# Side-chain edits in a minibinder against Ordospora frataxin

The target is frataxin from Ordospora: MKQETEGMVSKVLYHKLANNALEALSERLDDEFIDAEQDYKDGNLQVKIQDIGEYVFNKQPYTMQIWASSPVTGPRKFDINRDGWTDSRSGVSLQSYIDRELEQIKMKQKRTSNGQ

The starting design is a minibinder of 86 residues: DENYTLAKMKNKLSAHQLAMIDEFYEDFAKFGLPAEKIEEKNGLYSFVFVKTKDFKPNLKKALEMLKSFKGFNFADFIELLEKALQ

Predicted starting complex, target first:
């Protein structure tokens, strides 16, 4: 019996799940940053946020991951498993990662808008 | 002790491209292709791979990984690495 194979995500399923994740990220970031410039094509999501920088998310099918670059916290890799997308180093979920990134950006913007 | 300069970039790389190359190098080192990123003057970069006895098979894996990556055009980098395989 191939127990290891039963636990692995197929390439077809990977692509479906990764595409869904990038689409959801695109929608969420568009809702959060109405003036941000987005470009989403070919498994690459780029979101340029004024005064913050550019977030980029890429599909990496070779390792069945999503690779991310934050202008605030730097690069990360997310693995797909039965419980969703998780950071390959820390185990933090993709959702929690984005929540933390948005919190940091909002704290920066609040400091600026409060008359700094 | 032996080094190859395999990827001398013609253009400046974005911060994201540099970060992704660093992430590629971390993975390349795990399967036996250690490498360094060397900043040249004026913001251009040279990328140096350390020659090992399994250099060509490991470089082939690195190329597969780069070609799989979606959304960034690493074509100049890929071309230089393909020439190194010949």
């Amino acid at each position: 019996m191939k127990q290891e194979t039963e636990g692995m995500v197929s390439k077809v399923l990977y692509h479906k799940l990764a595409n869904n994740a990038l689409e959801a990220l695109s929608e969420r970031l568009d809702d959060e940053f109405i003036d941000a410039e987005q470009d989403y094509k070919d498994g690459n999501l780029q979101v340029k946020i004024q005064d913050i920088g550019e977030y980029v998310f890429n599909k990496q099918p070779y390792t069945m991951q999503i690779w991310a670059s934050s202008p605030v916290t730097g690069p990360r890799k997310f693995d797909i498993n039965r419980d969703g997308w998780t950071d390959s180093r820390s185990g933090v979920s993709l959702q929690s990662y984005i929540d933390r990134e948005l919190e940091q950006i909002k704290m920066k913007q609040k400091r600026t808008s409060n008359g700094q | 002790d032996e080094n190859y300069t395999l990827a001398k970039m013609k253009n400046k790389l974005s911060a994201h491209q540099l970060a992704m190359i660093d992430e590629f190098y971390e993975d390349f080192a795990k399967f036996g292709l250690p490498a360094e990123k060397i900043e040249e003057k004026n913001g251009l970069y040279s990328f140096v791979f350390v020659k090992t006895k399994d250099f060509k098979p490991n470089l082939k894996k690195a190329l597969e990984m780069l070609k799989s990556f979606k959304g960034f055009n690493f074509a100049d980098f890929i071309e230089l690495l393909e020439k190194a395989l010949q």

The site is a face of the target's β-sheet and its adjoining loops. It offers nonpolar surface at V56, Y62, W67 and P75, polar groups at N58, Q60 and S69, and positive charge at K77 and R89. Binder helix 1 lies across target W67, P75 and K77, helix 2 meets target Q60 and Y62, and the following loop runs past target V56 and N58.

All structures and binding effects described here are predicted by computation, and none is measured. Each trial edits the running best, initially the starting design, and is compared with it.

## 1. F24I and E26D

F24I and E26D, both in helix 1, send computed binding sharply down. Before the edits, binder F24 rests against target W67, and binder E26 forms salt bridges with target K77 and R89. The variant cannot be placed reliably on the target, so its contacts are unknown. Isoleucine lacks the flat ring and aspartate has a shorter reach, and either loss could be responsible.

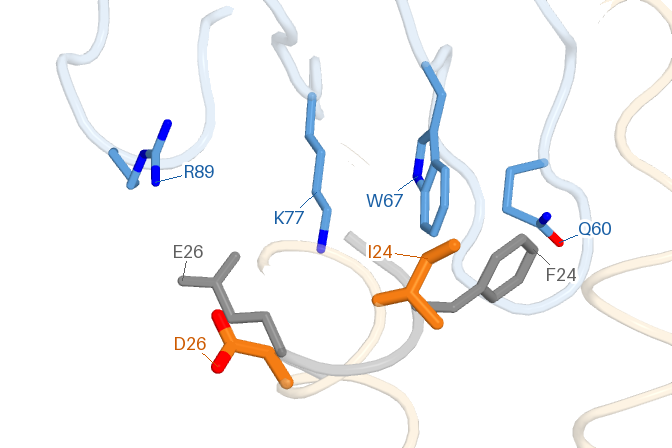
E26D and F24I are shown with target Q60, W67, K77 and R89, with old side chains in gray, new ones in orange and target residues in blue. Throughout, dashed lines are the polar contacts of just the one model drawn; the text follows the consensus of the predictions, so the two can differ.

## 2. F24L and S68D

With F24L in helix 1 and S68D in helix 2, computed binding falls steeply. Binder F24 originally touches target W67, while binder S68 hydrogen-bonds to target Q60 and the backbone of Y62. No dependable pose emerges. A carboxylate may fit poorly where a small hydroxyl sat, but its effect cannot be separated from the loss of the ring.

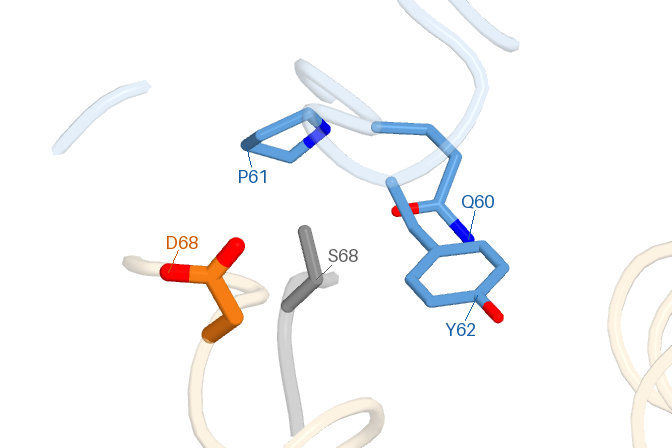
S68D is shown with target Q60, P61 and Y62.

## 3. E64D

E64D shortens an acidic side chain in helix 2, and computed binding goes down. Binder E64 lies against target Y62, whereas the variant's placement is uncertain. Because the charge is preserved, the missing methylene may matter here, leaving less surface to meet the tyrosine ring.

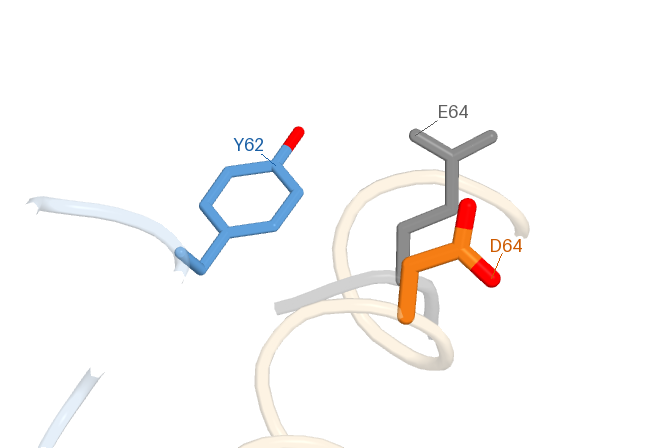
E64D is shown with target Y62.

## 4. A19G

A19G, in helix 1, brings a large drop in computed binding. The methyl group of binder A19 sits against target P75, and the glycine variant has no well-defined position on the target. Glycine removes that nonpolar contact and also tends to destabilize helices, so both effects may contribute.

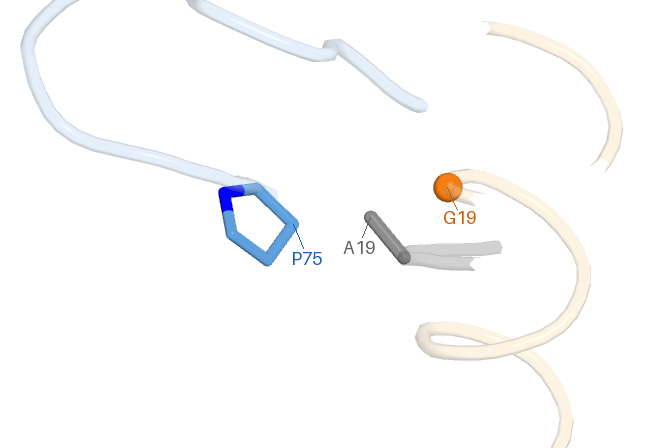
A19G is shown with target P75.

## 5. D27F

After D27F in helix 1, computed binding is far lower. Binder D27 forms a salt bridge with target K77, which phenylalanine cannot do. The modelled complex is too uncertain to show where the ring goes, so its bulk could be at fault as readily as the lost charge.

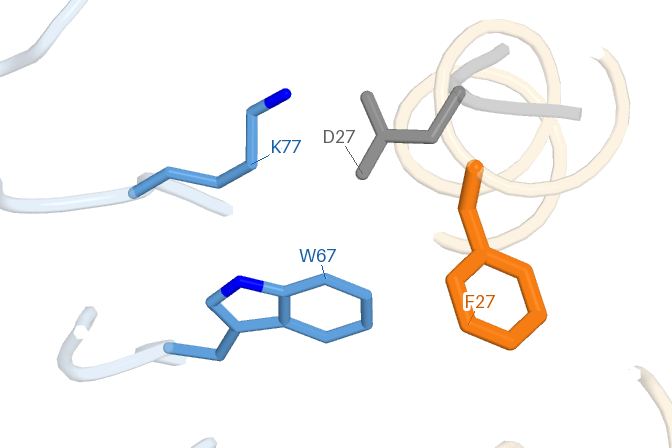
D27F is shown with target W67 and K77.

## 6. E23D

E23D takes computed binding down by a wide margin. From helix 1, binder E23 lies along target W67, P75 and K77, makes a backbone hydrogen bond with K77, and pairs with the charges of K77 and R89. The variant yields no trustworthy pose. Aspartate keeps the charge but is probably too short to cover the same surface.

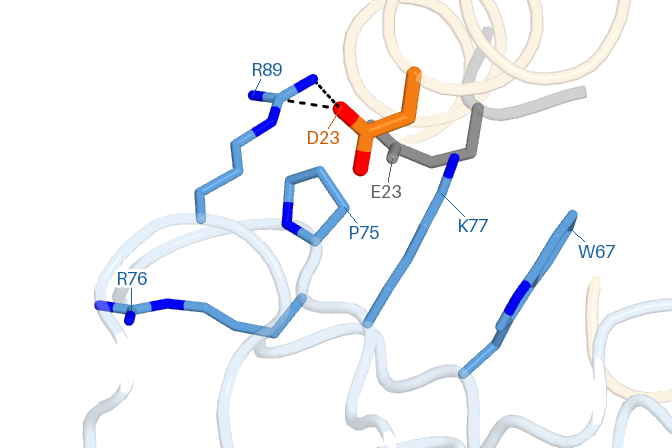
E23D is shown with target W67, P75, R76, K77 and R89.

## 7. F24M and F69W

F24M in helix 1 and F69W in the loop together lower computed binding greatly. Both original phenylalanines touch target W67, and binder F69 also meets target N58 and Q60. The new contacts cannot be assigned with confidence. Flexible methionine may replace a ring poorly, or tryptophan may be too large for the space beside the sheet.

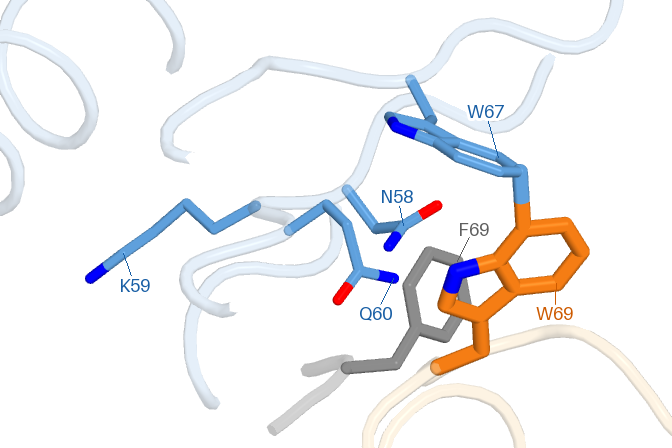
F69W is shown with target N58, K59, Q60 and W67.

## 8. A84L

A84L enlarges a side chain in helix 3, and computed binding drops sharply. Binder A84 has no persistent contact with the target, and the variant lacks a reliable pose. The contacts do not explain this result, although an effect on the binder's own fold is possible.

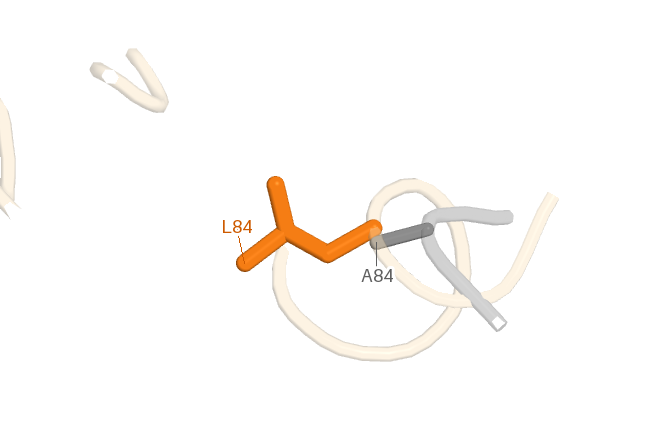
A84L is shown with the variant laid onto the earlier design's pose and no target residue close enough to draw.

## 9. E23T

With E23T, computed binding goes far down. Binder E23 spans target W67, P75 and K77 and reaches R89, while the threonine variant cannot be positioned with any certainty. Threonine is short and β-branched, so it plausibly covers less of this patch and suits helix 1 less well.

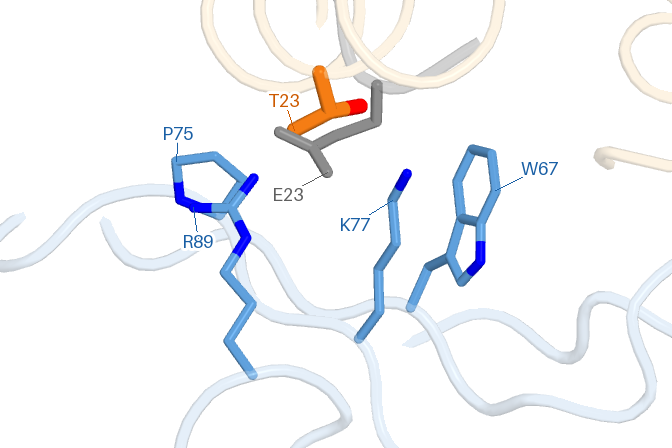
E23T is shown with target W67, P75, K77 and R89.

## 10. S68N

S68N, in helix 2, lowers computed binding, and the starting design remains the running best. Binder S68 fits against target Y62 and hydrogen-bonds to its backbone and to target Q60. The variant's contacts are unresolved. Asparagine can also form hydrogen bonds, but its larger amide may not fit the geometry that serine does.

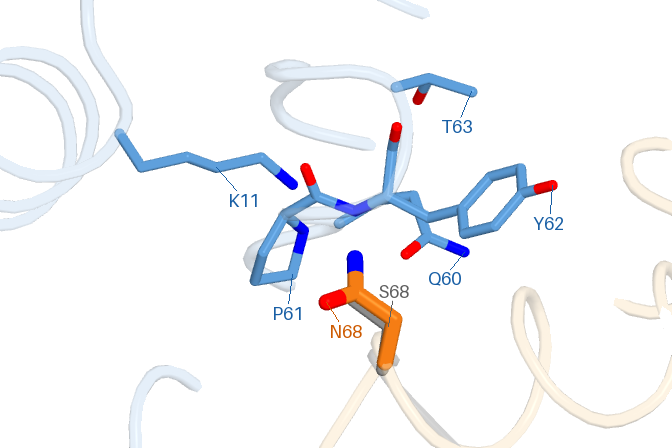
S68N is shown with target K11, Q60, P61, Y62 and T63, with the variant laid onto the earlier design's pose.

## 11. H16Q and E23M

H16Q and E23M, both in helix 1, raise computed binding, and this variant becomes the running best. Binder H16 touches target V56 and S69 and hydrogen-bonds to N58 and S69. Its replacement, Q16, keeps the bond to S69, adds one to the backbone of target E54 and rests on target P71. Binder M23 gives up the glutamate's salt bridges and backbone hydrogen bond, but lies against target W67, P75, R76 and K77.

Elsewhere, binder D27 gains contact with target W67, binder F69 shifts from target Q60 to V56, and binder S68 loses its hold on target Y62. Binder K30 comes near the like charge of target K77. Taken with E23D and E23T, the result suggests that length and packing matter more than charge at position 23, although neither edit here can be credited alone.

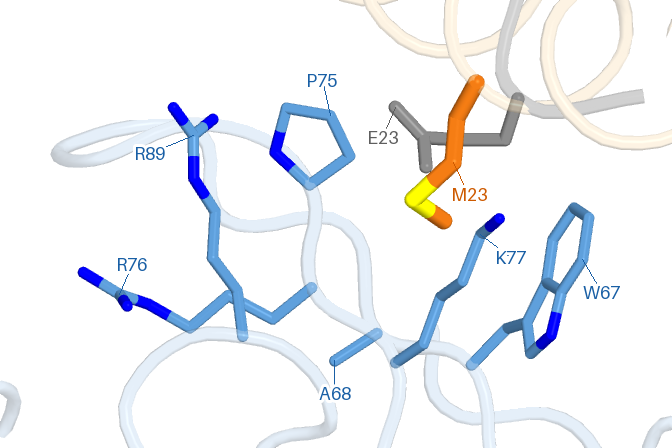
E23M is shown with target W67, P75, R76, K77 and R89.

## 12. M65S

M65S, in helix 2, moves computed binding down. Binder M65 lies against target Y62 and W67 and makes a backbone hydrogen bond with target Q60. Serine keeps that bond and adds another to Q60, but reaches neither ring. The added polar contact apparently does not repay the lost nonpolar packing.

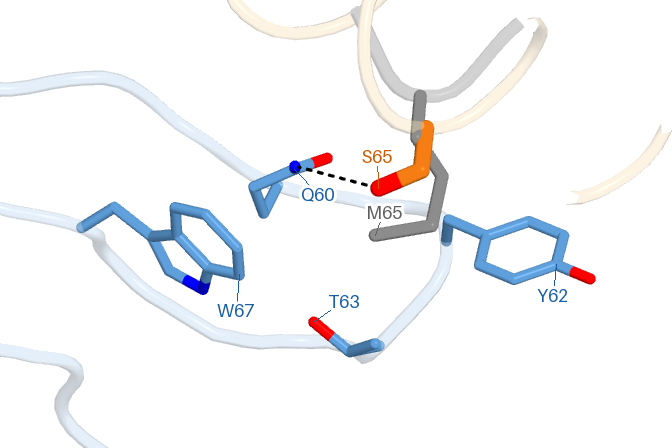
M65S is shown with target Q60, Y62, T63 and W67.

## 13. E64D

E64D, now made alongside binder Q16 and M23, leaves computed binding about the same and is not carried forward. In this running best, binder E64 only grazes target Y62, and D64 makes no lasting contact. There seems to be little to lose, unlike in trial 3, which suggests that an edit's cost depends on the surrounding design.

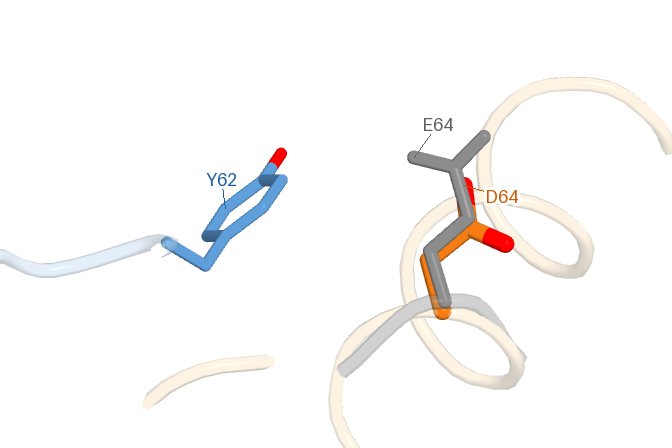
E64D is shown with target Y62.

## 14. M65L

With M65L, computed binding declines. Like methionine, leucine touches target Y62 and W67, but it rests against target Q60 without the backbone hydrogen bond. Nonpolar character alone therefore seems insufficient. The unbranched methionine may reach the rings while letting helix 2 sit more favorably.

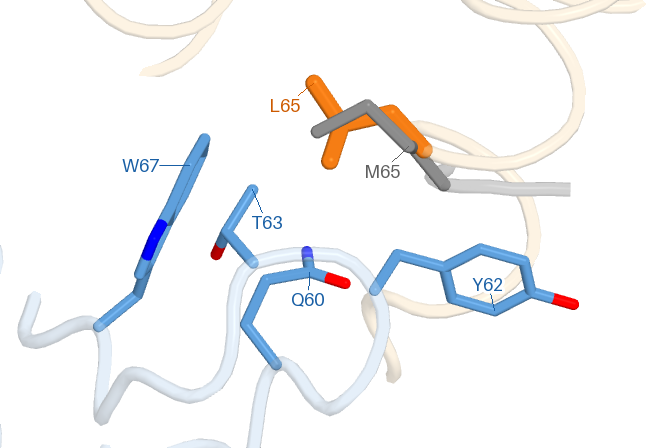
M65L is shown with target Q60, Y62, T63 and W67.

## 15. M23F and S68P

Combining M23F with S68P drives computed binding steeply down. Binder F23 meets the same target residues as M23, while binder P68 trades the serine's hydrogen bond to target Q60 for contact with target P61. In the binder's loop, G71 gains a backbone hydrogen bond with target Q46, but K70 loses those with target N44 and N58, and F69 leaves target V56. Proline may distort the end of helix 2 and displace the loop, though the rigid ring at position 23 could also contribute.

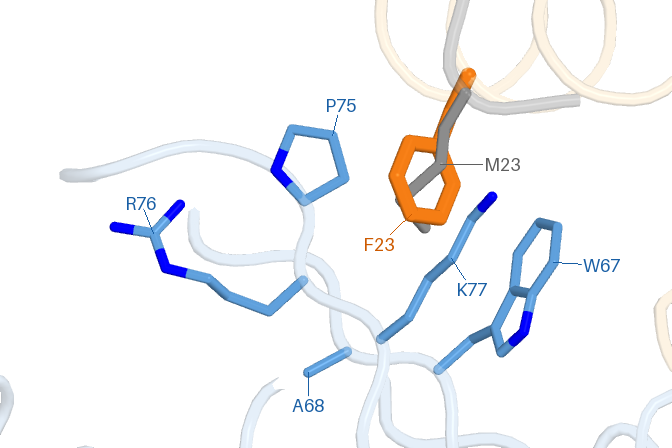
M23F is shown with target W67, A68, P75, R76 and K77.

## 16. F72L

F72L, in the loop, sends computed binding up and joins the running best. Binder F72 touches target V56 and S69, whereas L72 touches target E54 and V56 and makes a backbone hydrogen bond with E54. The smaller side chain may let the loop settle better against this strand. The gain comes despite lost backbone hydrogen bonds from binder M65 to target Q60 and from binder K70 to target N58, and lost contact between binder F69 and target W67.

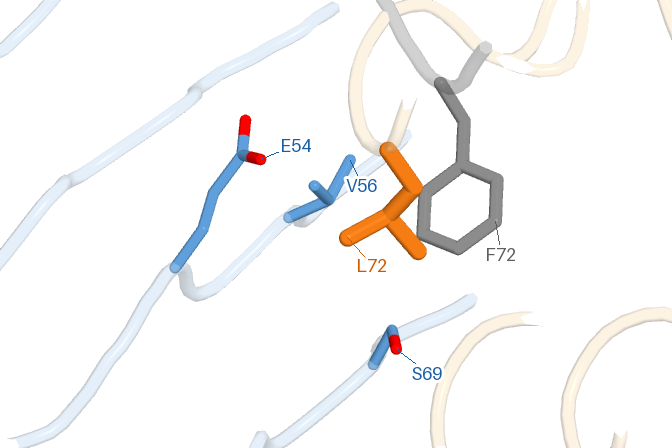
F72L is shown with target E54, V56 and S69.

## 17. A19G and K70E

When A19G in helix 1 is paired with K70E in the loop, computed binding falls a long way. Binder G19 hardly reaches target P75, on which alanine rests. Binder E70 keeps the lysine's backbone hydrogen bond with target N44 but loses the packing there. Binder L72 also loses its bond to target E54, while binder M20 and F69 gain contact with target S69 and W67, respectively. Trial 4 makes glycine a likely contributor, and the effect of the charge reversal remains unknown.

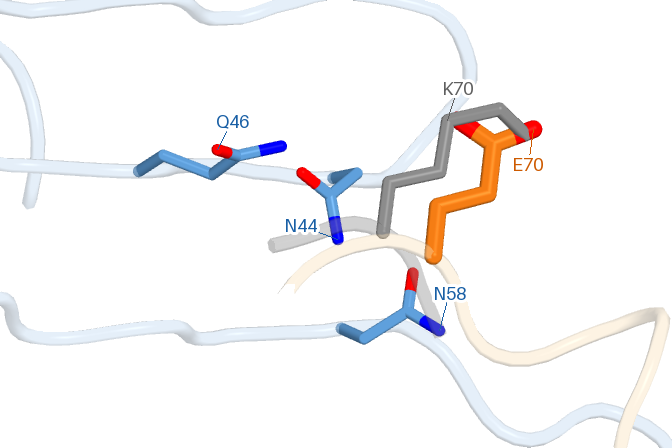
K70E is shown with target N44, Q46 and N58.

## 18. D27S

D27S, in helix 1, leaves computed binding essentially level and is not kept. Serine retains the aspartate's contact with target W67 but loses the salt bridge to target K77. That bridge appears dispensable in this design, which hints that D27F suffers from its bulk, although that edit is made in a different background.

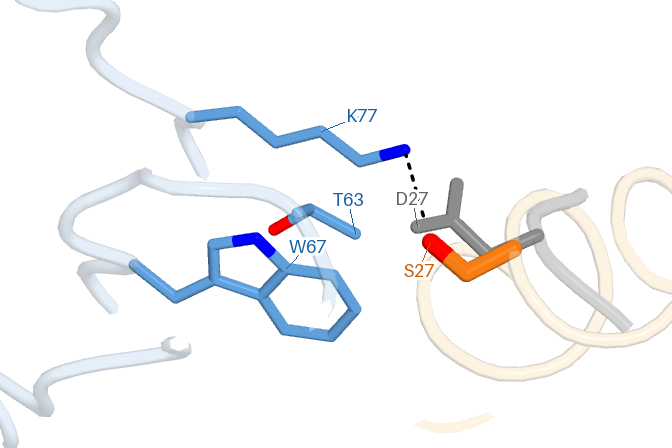
D27S is shown with target T63, W67 and K77.

## 19. Y25V

With Y25V in helix 1, computed binding goes up, and the edit is carried forward. Neither tyrosine nor valine at this position makes sustained contact with the target. Elsewhere, binder M65 regains its backbone hydrogen bond with target Q60, and binder E26 loses its salt bridge with target K77. Direct contacts do not explain the gain, which may reflect a shift in how the binder's helices sit together.

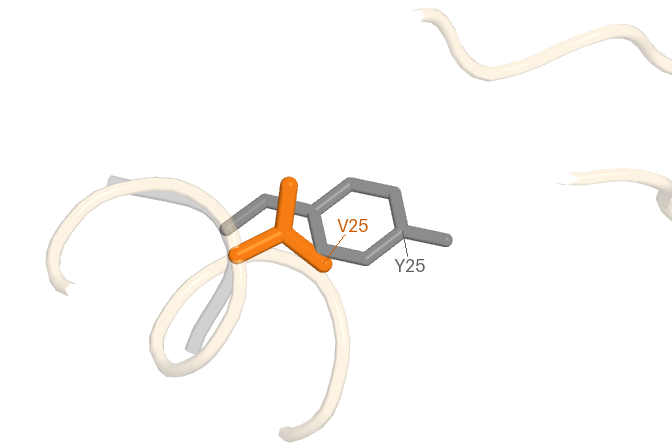
Y25V is shown with no target residue close enough to draw.

## The overall best design

The overall best carries H16Q, E23M, Y25V and F72L. Its computed binding is far above that of the starting design, and its interface is predicted with confidence.

Its sequence is: DENYTLAKMKNKLSAQQLAMIDMFVEDFAKFGLPAEKIEEKNGLYSFVFVKTKDFKPNLKKALEMLKSFKGLNFADFIELLEKALQ

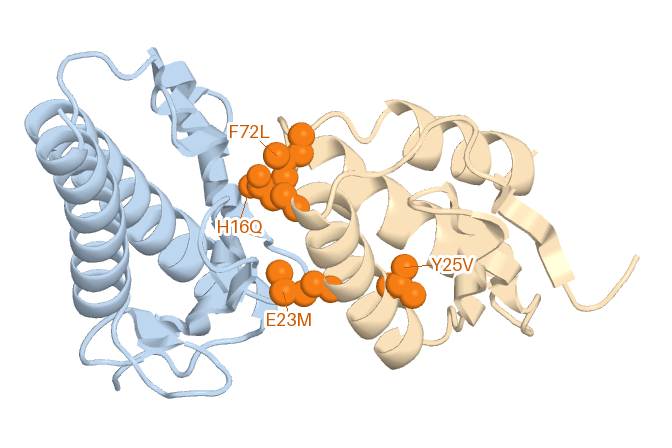
The whole final complex is shown with the target in pale blue, the binder in pale orange and the side chains that differ from the start as orange spheres.

## What this target wants from a binder

The predictions favor nonpolar cover over target W67 and P75, supplied by binder A19, M20, M23 and F24, with M65 extending it to target Y62. Alanine is preferred to glycine at position 19, and long, flexible methionine appears to suit positions 23 and 65. Phenylalanine remains at 24 and 69, although replacements there are tested only alongside other edits.

Around this center, the favored design places binder Q16 against target E54 and S69, and a small serine at 68 against target N58 and Q60. In the binder's loop, K70 meets target N44, and leucine is preferred to phenylalanine at 72, beside target E54 and V56. Binder E26 and D27 pair with target R89 and K77, respectively, but the charge at 27 seems optional.

The predictions argue against short side chains at binder position 23, a bulky ring at 27, serine or leucine at 65, and asparagine at 68, where aspartate and proline are also suspect. Positions away from the interface need care as well, since computed binding goes up with Y25V and far down with A84L.